How does a small protein grip a site that mixes greasy side chains with the polar backbone of a strand edge? Hydrophobic groups need a close fit, while polar groups that give up water need new hydrogen-bond partners. The target here is a DsrH/TusB family sulfur metabolism protein from Psychrosphaera, and the binder is an 85-residue minibinder. Every structure and every verdict on binding below comes from prediction, not measurement.

Target sequence: MNQTTLHLIFSPDAWTKAKPLVDVNDQVLLLQDAVYLVAKNDLGHNCKQVFVRQLDMSARNIHPAADYIVIDDTKWVELTTAAHNLISW

Starting binder: MSALERLAEELRRRYPGKAEIRIEPADSPFSFHPRANPEYPYILIFIDLRSGVRIENFMPEEPSVEEAAEVLRSIDELHAKLARQ

Predicted starting complex, target first:
Amino acid sequence: MNQTTLHLIFSPDAWTKAKPLVDVNDQVLLLQDAVYLVAKNDLGHNCKQVFVRQLDMSARNIHPAADYIVIDDTKWVELTTAAHNLISW
Amino acid sequence: MSALERLAEELRRRYPGKAEIRIEPADSPFSFHPRANPEYPYILIFIDLRSGVRIENFMPEEPSVEEAAEVLRSIDELHAKLARQ
Repeated sequence: MNQTTLHLIFSPDAWTKAKPLVDVNDQVLLLQDAVYLVAKNDLGHNCKQVFVRQLDMSARNIHPAADYIVIDDTKWVELTTAAHNLISW
Repeated sequence: MSALERLAEELRRRYPGKAEIRIEPADSPFSFHPRANPEYPYILIFIDLRSGVRIENFMPEEPSVEEAAEVLRSIDELHAKLARQ
């Protein structure tokens, strides 16, 4: 089974709306102000693959807890290319 | 009309007044994604008008019948999940 959906989350409010639709085997990428969610360590979801964009964290002086995968834009391209669906929240 | 344009028109027919359907180049500033695989030079964008949520698929200009059917099925499933919210 492959990952069928990549969820792009652009704000904490967007995460509130997305969370009920994210399956455990989906991928989540936190972008822009959504990266603040890792500072609070409060996603409240068992999604196995949560990525966070390095540039957005650096711009906000945020350091993630150990459960988050920090990615650069090269990895972002790879994630979008591999995904069957992209949802932007 | 390309196969991708026909897919977009089918989506418009299925979702009248409920979705906005766009085809953009994969490097379009309308999409917030970095540049995608050259085999997929377009993005098919389904915008759910009720929620504002965007479902996007990188696409060739001439998707196969199987590719188009899978994208259509996937959008229908995701839209049904959104509608239950």

At the start, the binder's third strand pairs with the target's C-terminal strand, with a binder loop and the second helix also making contact. Each variant is built on the current lead and compared with it.

Hypothetically, would L78F make this binder worse or better? Far better, by prediction. On the binder's second helix, Leu78 lies against the target's Asn85 and Ile87. Phe78 keeps Ile87, leaves Asn85 and reaches the target's His7, Leu21 and Trp89, while binder Ile55 also settles against Ile87. The broad ring probably fills this largely hydrophobic patch more fully. This variant becomes the current lead.

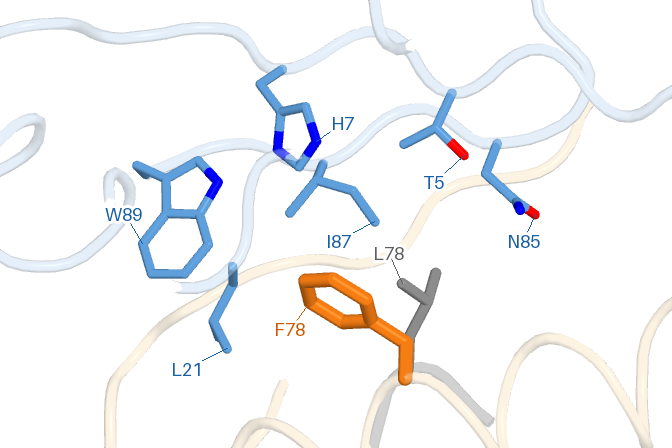
L78F near the target's Leu21, Ile87 and Trp89, with the old side chain gray, the new one orange and target residues blue. These views use one predicted model apiece and draw its polar contacts as dashes; the text goes by what most predictions agree on, which may be fewer bonds.

What does A36P do to complex formation? It is predicted to leave it about the same. The binder's loop residue Ala36 only grazes the target's Thr81, and proline makes no steady contact. Binder Asn37 loses its packing on Thr81, while binder Glu56 gains a hydrogen bond to the target's Ser88, which may compensate. The lead is unchanged.

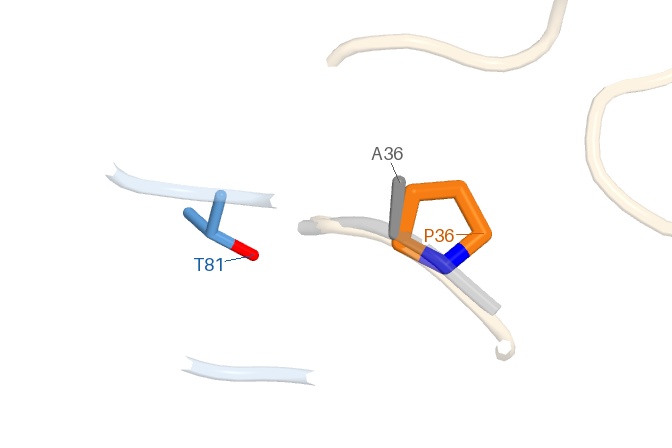
A36P beside the target's Thr81.

Does binding rise after P34L? No, it is predicted to fall sharply. Pro34, in the same binder loop, rests on the target's helical Trp76 and Val77. Leucine finds no steady partner, and the binder adopts a different pose. Proline's rigid ring may shape the loop in a way leucine cannot. Pro34 stays.

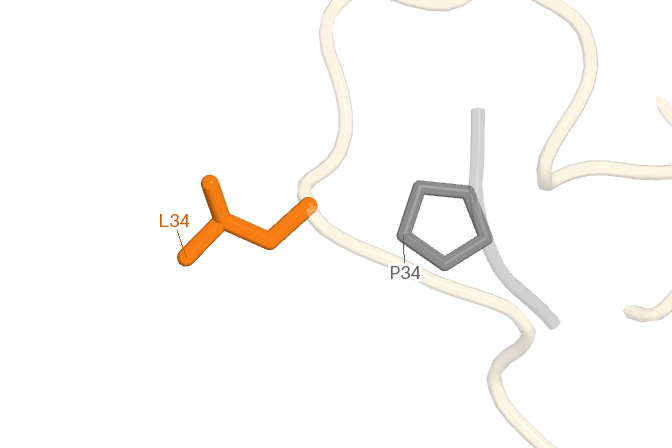
P34L, with the old binder laid onto the new pose and no target residue close enough to draw.

Judge the K81L variant: does binding drop? Yes, predicted binding drops steeply. Lys81, on the binder's second helix, forms a salt bridge with the target's Asp23. Leucine cannot make that pairing, but the variant has no reliably modelled pose, so the cause is uncertain. The lead keeps lysine.

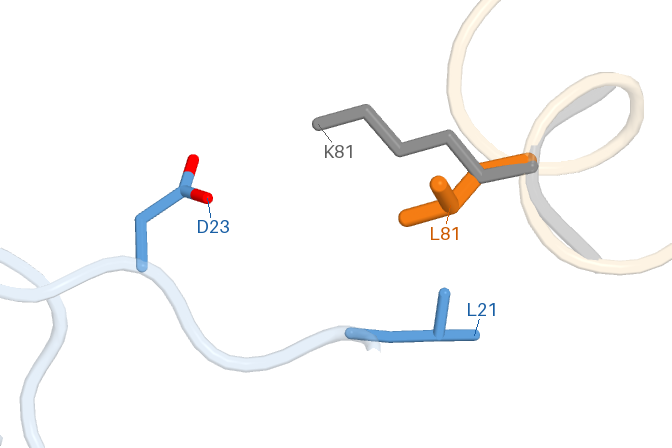
K81L laid onto the earlier design's pose, near the target's Leu21 and Asp23.

Would skipping F58L with V71S mean missing a better binder? Yes, the pair is predicted to bind better. On the binder's third strand, Phe58 packs against the target's Thr80 and Leu86. Leu58 instead lies against the target's His84 and makes a backbone hydrogen bond with it, apparently extending the strand pairing. Binder Tyr40 also meets His84, and binder Phe32 reaches the target's Leu8. Some contacts lapse, including binder Lys81's salt bridge. Position 71, on the second helix, has no steady contact before or after, but neither substitution is tested alone. Both enter the lead.

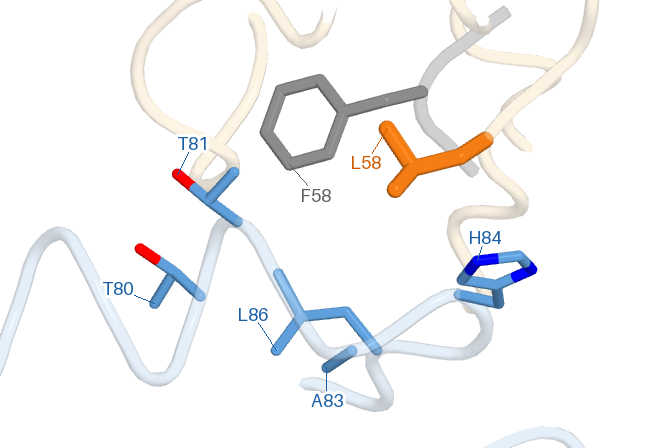
F58L among the target's Thr80, His84 and Leu86.

Would V53M together with F78W make the binder worse or better? Much worse, the prediction says. On the binder's third strand, Met53 adds the target's Ile87 to valine's contact with Trp89. Binder Trp78 holds the target's Leu21 and Ile87 and reaches Thr5 and His7, but loses Trp89. Binder Tyr40 and Leu58 both let go of the target's His84, although hydrogen bonds form nearby. The combined bulk may shift the binder, but neither substitution can be blamed alone. Neither is kept.

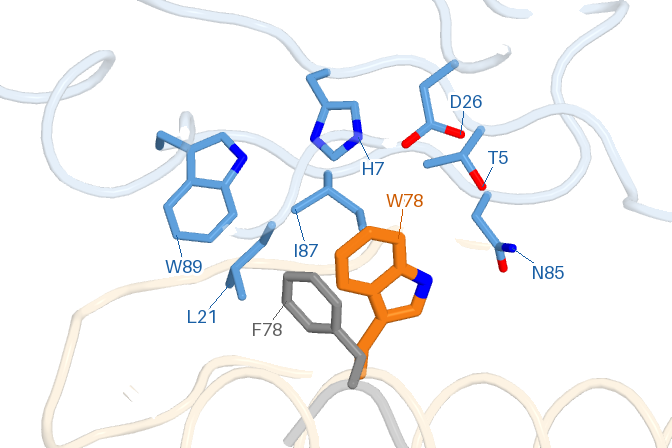
F78W near the target's Thr5, His7, Leu21, Ile87 and Trp89.

Predict the effect of L82Y with Q85L on complex formation. It is computed to be strongly disfavoured. On the binder's second helix, Tyr82 touches the target's Leu21 and Trp89, as leucine does. At the binder's tip, Leu85 keeps the target's Leu21 and adds Pro20, but cannot make glutamine's hydrogen bond to the backbone of the target's Lys17. Farther off, binder Phe32 loses the target's Leu8 and Phe10. These losses may outweigh the added hydrophobic contact, and the lead stands.

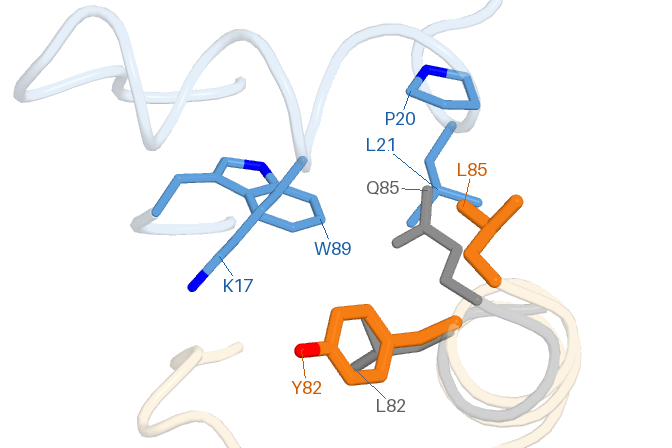
L82Y and Q85L near the target's Lys17, Pro20, Leu21 and Trp89.

Does binding rise when P34L is made on the current lead? No, the modelled binding falls a long way. Binder Pro34 now sits against the target's Val77 and Thr80, and leucine again loses steady contact as the pose changes. The same result in both backgrounds supports a structural role for proline, which is retained.

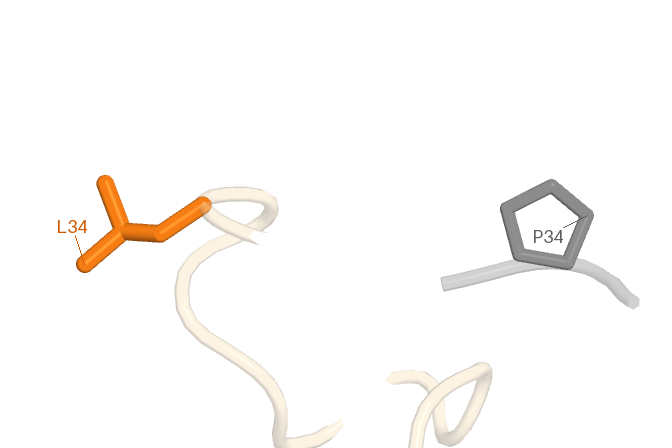
P34L, with the old binder laid onto the new pose and no target residue near enough to show.

Does binding drop with the reversal F78L? Yes, a large drop is predicted. Binder Phe78 spans the target's Leu21, Ile87 and Trp89, whereas leucine reaches only Ile87. This mirrors the first variant and suggests that leucine underfills the patch. Phe78 stays.

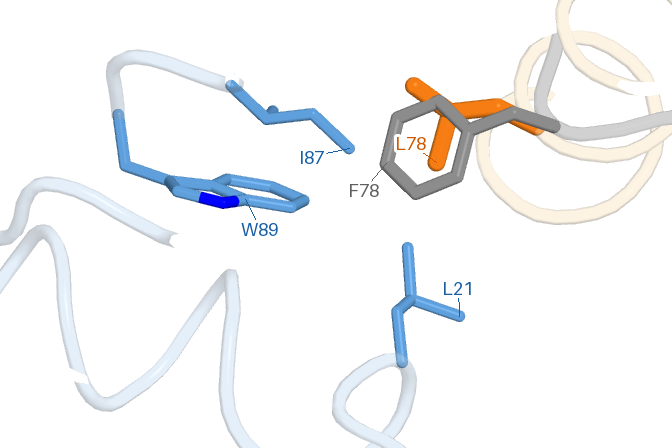
F78L facing the target's Leu21, Ile87 and Trp89.

Would leaving out K81Y mean missing a better binder? No, it is expected to bind far worse. In this lead, binder Lys81 just brushes the target's Leu21, and with tyrosine no dependable pose emerges. So light a contact does not explain the loss. The substitution is discarded.

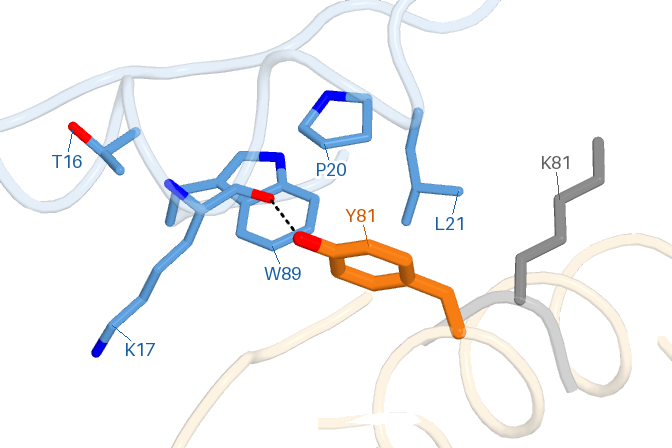
K81Y near the target's Lys17, Pro20, Leu21 and Trp89.

And would K81S make the binder worse or better? Far worse, according to the prediction. Binder Ser81 packs against the target's Leu21, which lysine only skims. Binder Gln85 loses Leu21, and binder Arg35 gains the target's Thr81. Since greasy, aromatic and small polar replacements all fare badly, lysine's charge or flexible length may matter, though the contacts do not show how. Lys81 remains.

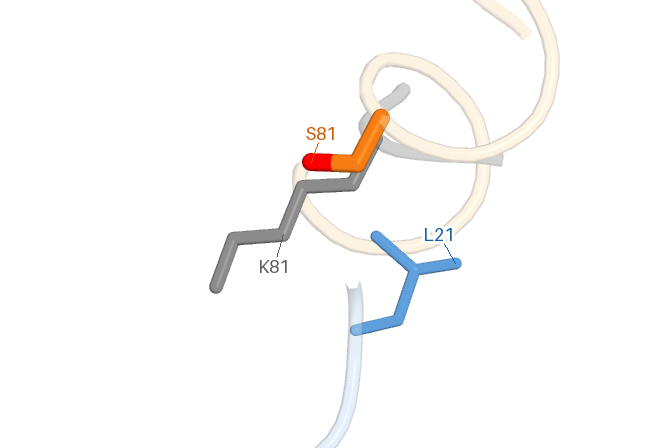
K81S beside the target's Leu21.

How do L58I and E70I together affect complex formation? It is predicted to be essentially unaffected. Binder Ile58 preserves leucine's packing and backbone hydrogen bond with the target's His84, so either aliphatic shape seems to serve. On the binder's second helix, Ile70 trades glutamate's faint contact with the target's Gln3 for packing on Met1, with no evident benefit. Neither is carried forward.

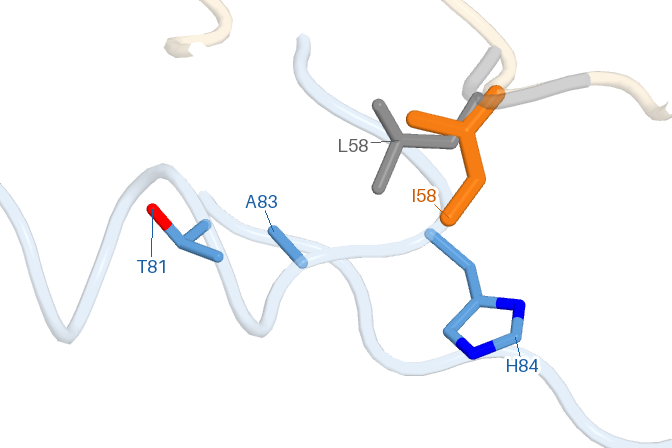
L58I near the target's Thr81, Ala83 and His84.

Determine whether binding rises after H33R. Yes, predicted binding rises. In the binder's loop, His33 packs on the target's Leu86. Arginine keeps that contact, adds the target's Thr80, and hydrogen-bonds to the backbone of Thr80, Ala83 and His84. A target helix ends here, and its free carbonyls probably suit a long, positively charged donor. Binder Pro34 regains the target's Trp76 and binder Asn37 bonds to the backbone of the target's Thr81, though binder Asn57 loses its bond to the target's Asn85. Arg33 joins the lead.

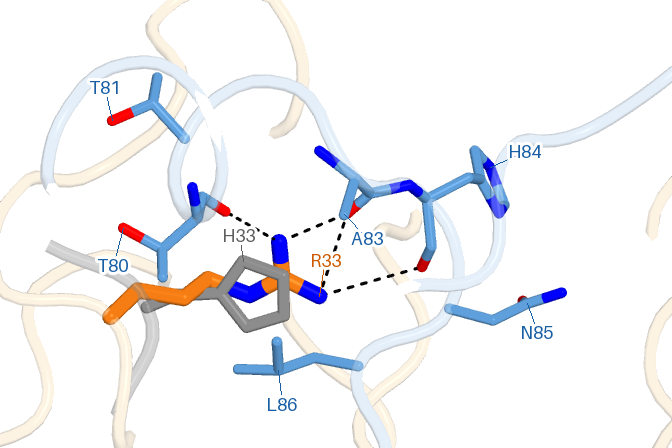
H33R among the target's Thr80, Ala83, His84 and Leu86.

Judge F32H with R54E: does binding drop? No, it is predicted to climb. In the binder's loop, His32 gives up phenylalanine's contact with the target's Leu8, but still packs on Phe10 and Ser88 and adds a hydrogen bond to Ser88. A polar ring plausibly suits this mixed surface. On the third strand, binder Glu54 keeps arginine's backbone bond to Ser88 despite the reversed charge. Binder Asn57 recovers its bond to the target's Asn85, while binder Ile55 leaves the target's Ile87. The credit cannot be divided, and both substitutions are carried forward.

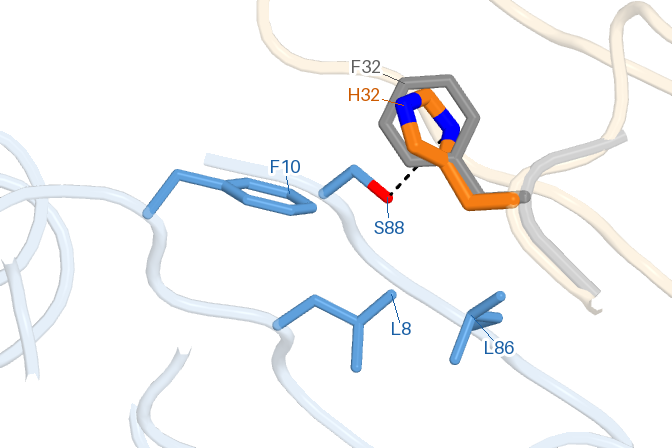
F32H near the target's Leu8, Phe10, Leu86 and Ser88.

Would omitting E67T mean missing a better binder? No, it is expected to bind about the same. Glu67, on the binder's second helix, hardly reaches the target's Met1, and threonine has no steady contact. The position seems peripheral, and the lead is unchanged.

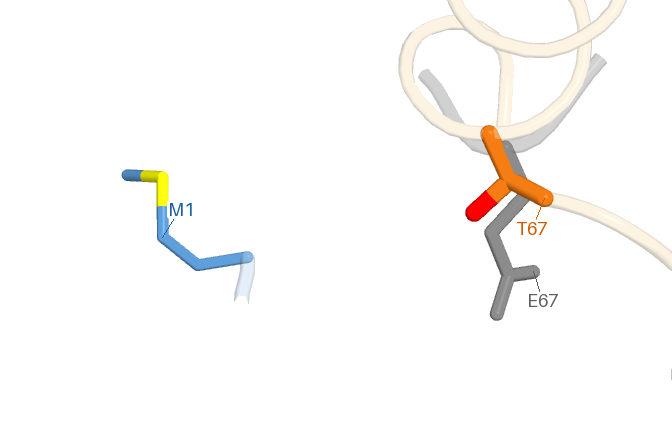
E67T near the target's Met1.

Hypothetically, would R35K with E56R make the binder worse or better? Considerably worse, as modelled. In the binder's loop, Lys35 keeps the target's Val77 but loses Arg35's backbone hydrogen bond with the target's Thr81. On the third strand, binder Arg56 retains glutamate's packing and backbone bond with the target's Leu86 and adds a hydrogen bond to Ser88, on which binder His32 no longer packs. Binder Lys81 regains its salt bridge with the target's Asp23. The contacts do not clearly explain so large a decline, and neither substitution is kept.

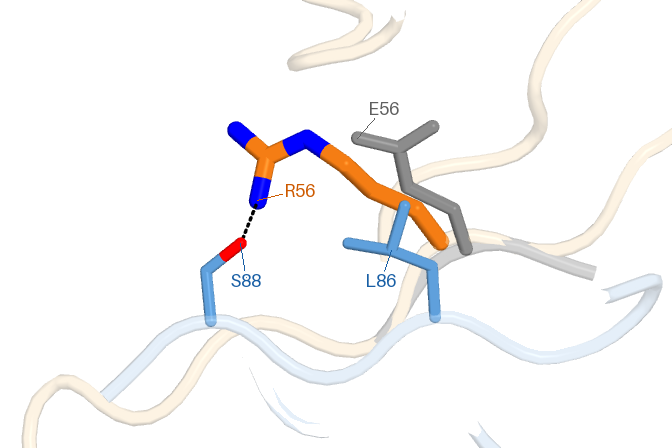
E56R beside the target's Leu86 and Ser88.

The best design overall carries F32H, H33R, R54E, F58L, V71S and L78F. It has a confidently modelled interface and is predicted to bind far better than the starting binder.

Final binder: MSALERLAEELRRRYPGKAEIRIEPADSPFSHRPRANPEYPYILIFIDLRSGVEIENLMPEEPSVEEAAESLRSIDEFHAKLARQ

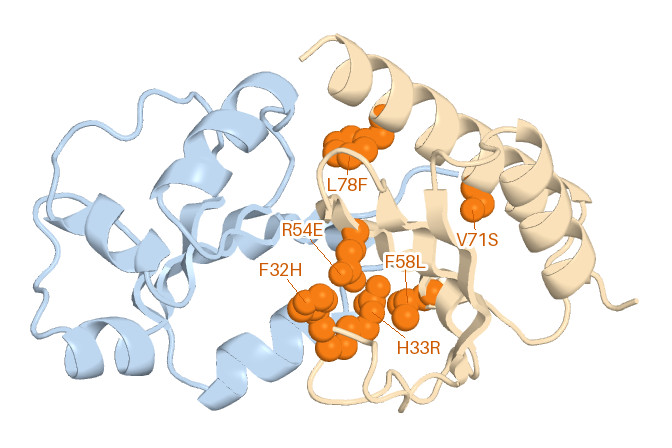
The whole final complex, with the target pale blue, the binder pale orange and side chains that differ from the start as orange spheres.

What does this target want? The predictions favour a binder strand whose positions 54, 56 and 58 pair with the backbone of the target's Ser88, Leu86 and His84, with leucine or isoleucine at 58. They favour phenylalanine at binder position 78, flanked by Val53 and Leu82, to cover the target's Leu21, Ile87 and Trp89. In the binder's loop, they favour arginine at 33 to bond with the end of the target's helix and proline at 34 against Trp76 and Val77. Histidine at 32, facing the target's Phe10 and Ser88, is favoured too, though tested only alongside Glu54.

The predictions argue against leucine at binder positions 34 or 78, against replacing Lys81, and against the pairs V53M with F78W, L82Y with Q85L, and R35K with E56R. The substitutions tried at binder positions 36, 67 and 70 offer no predicted gain.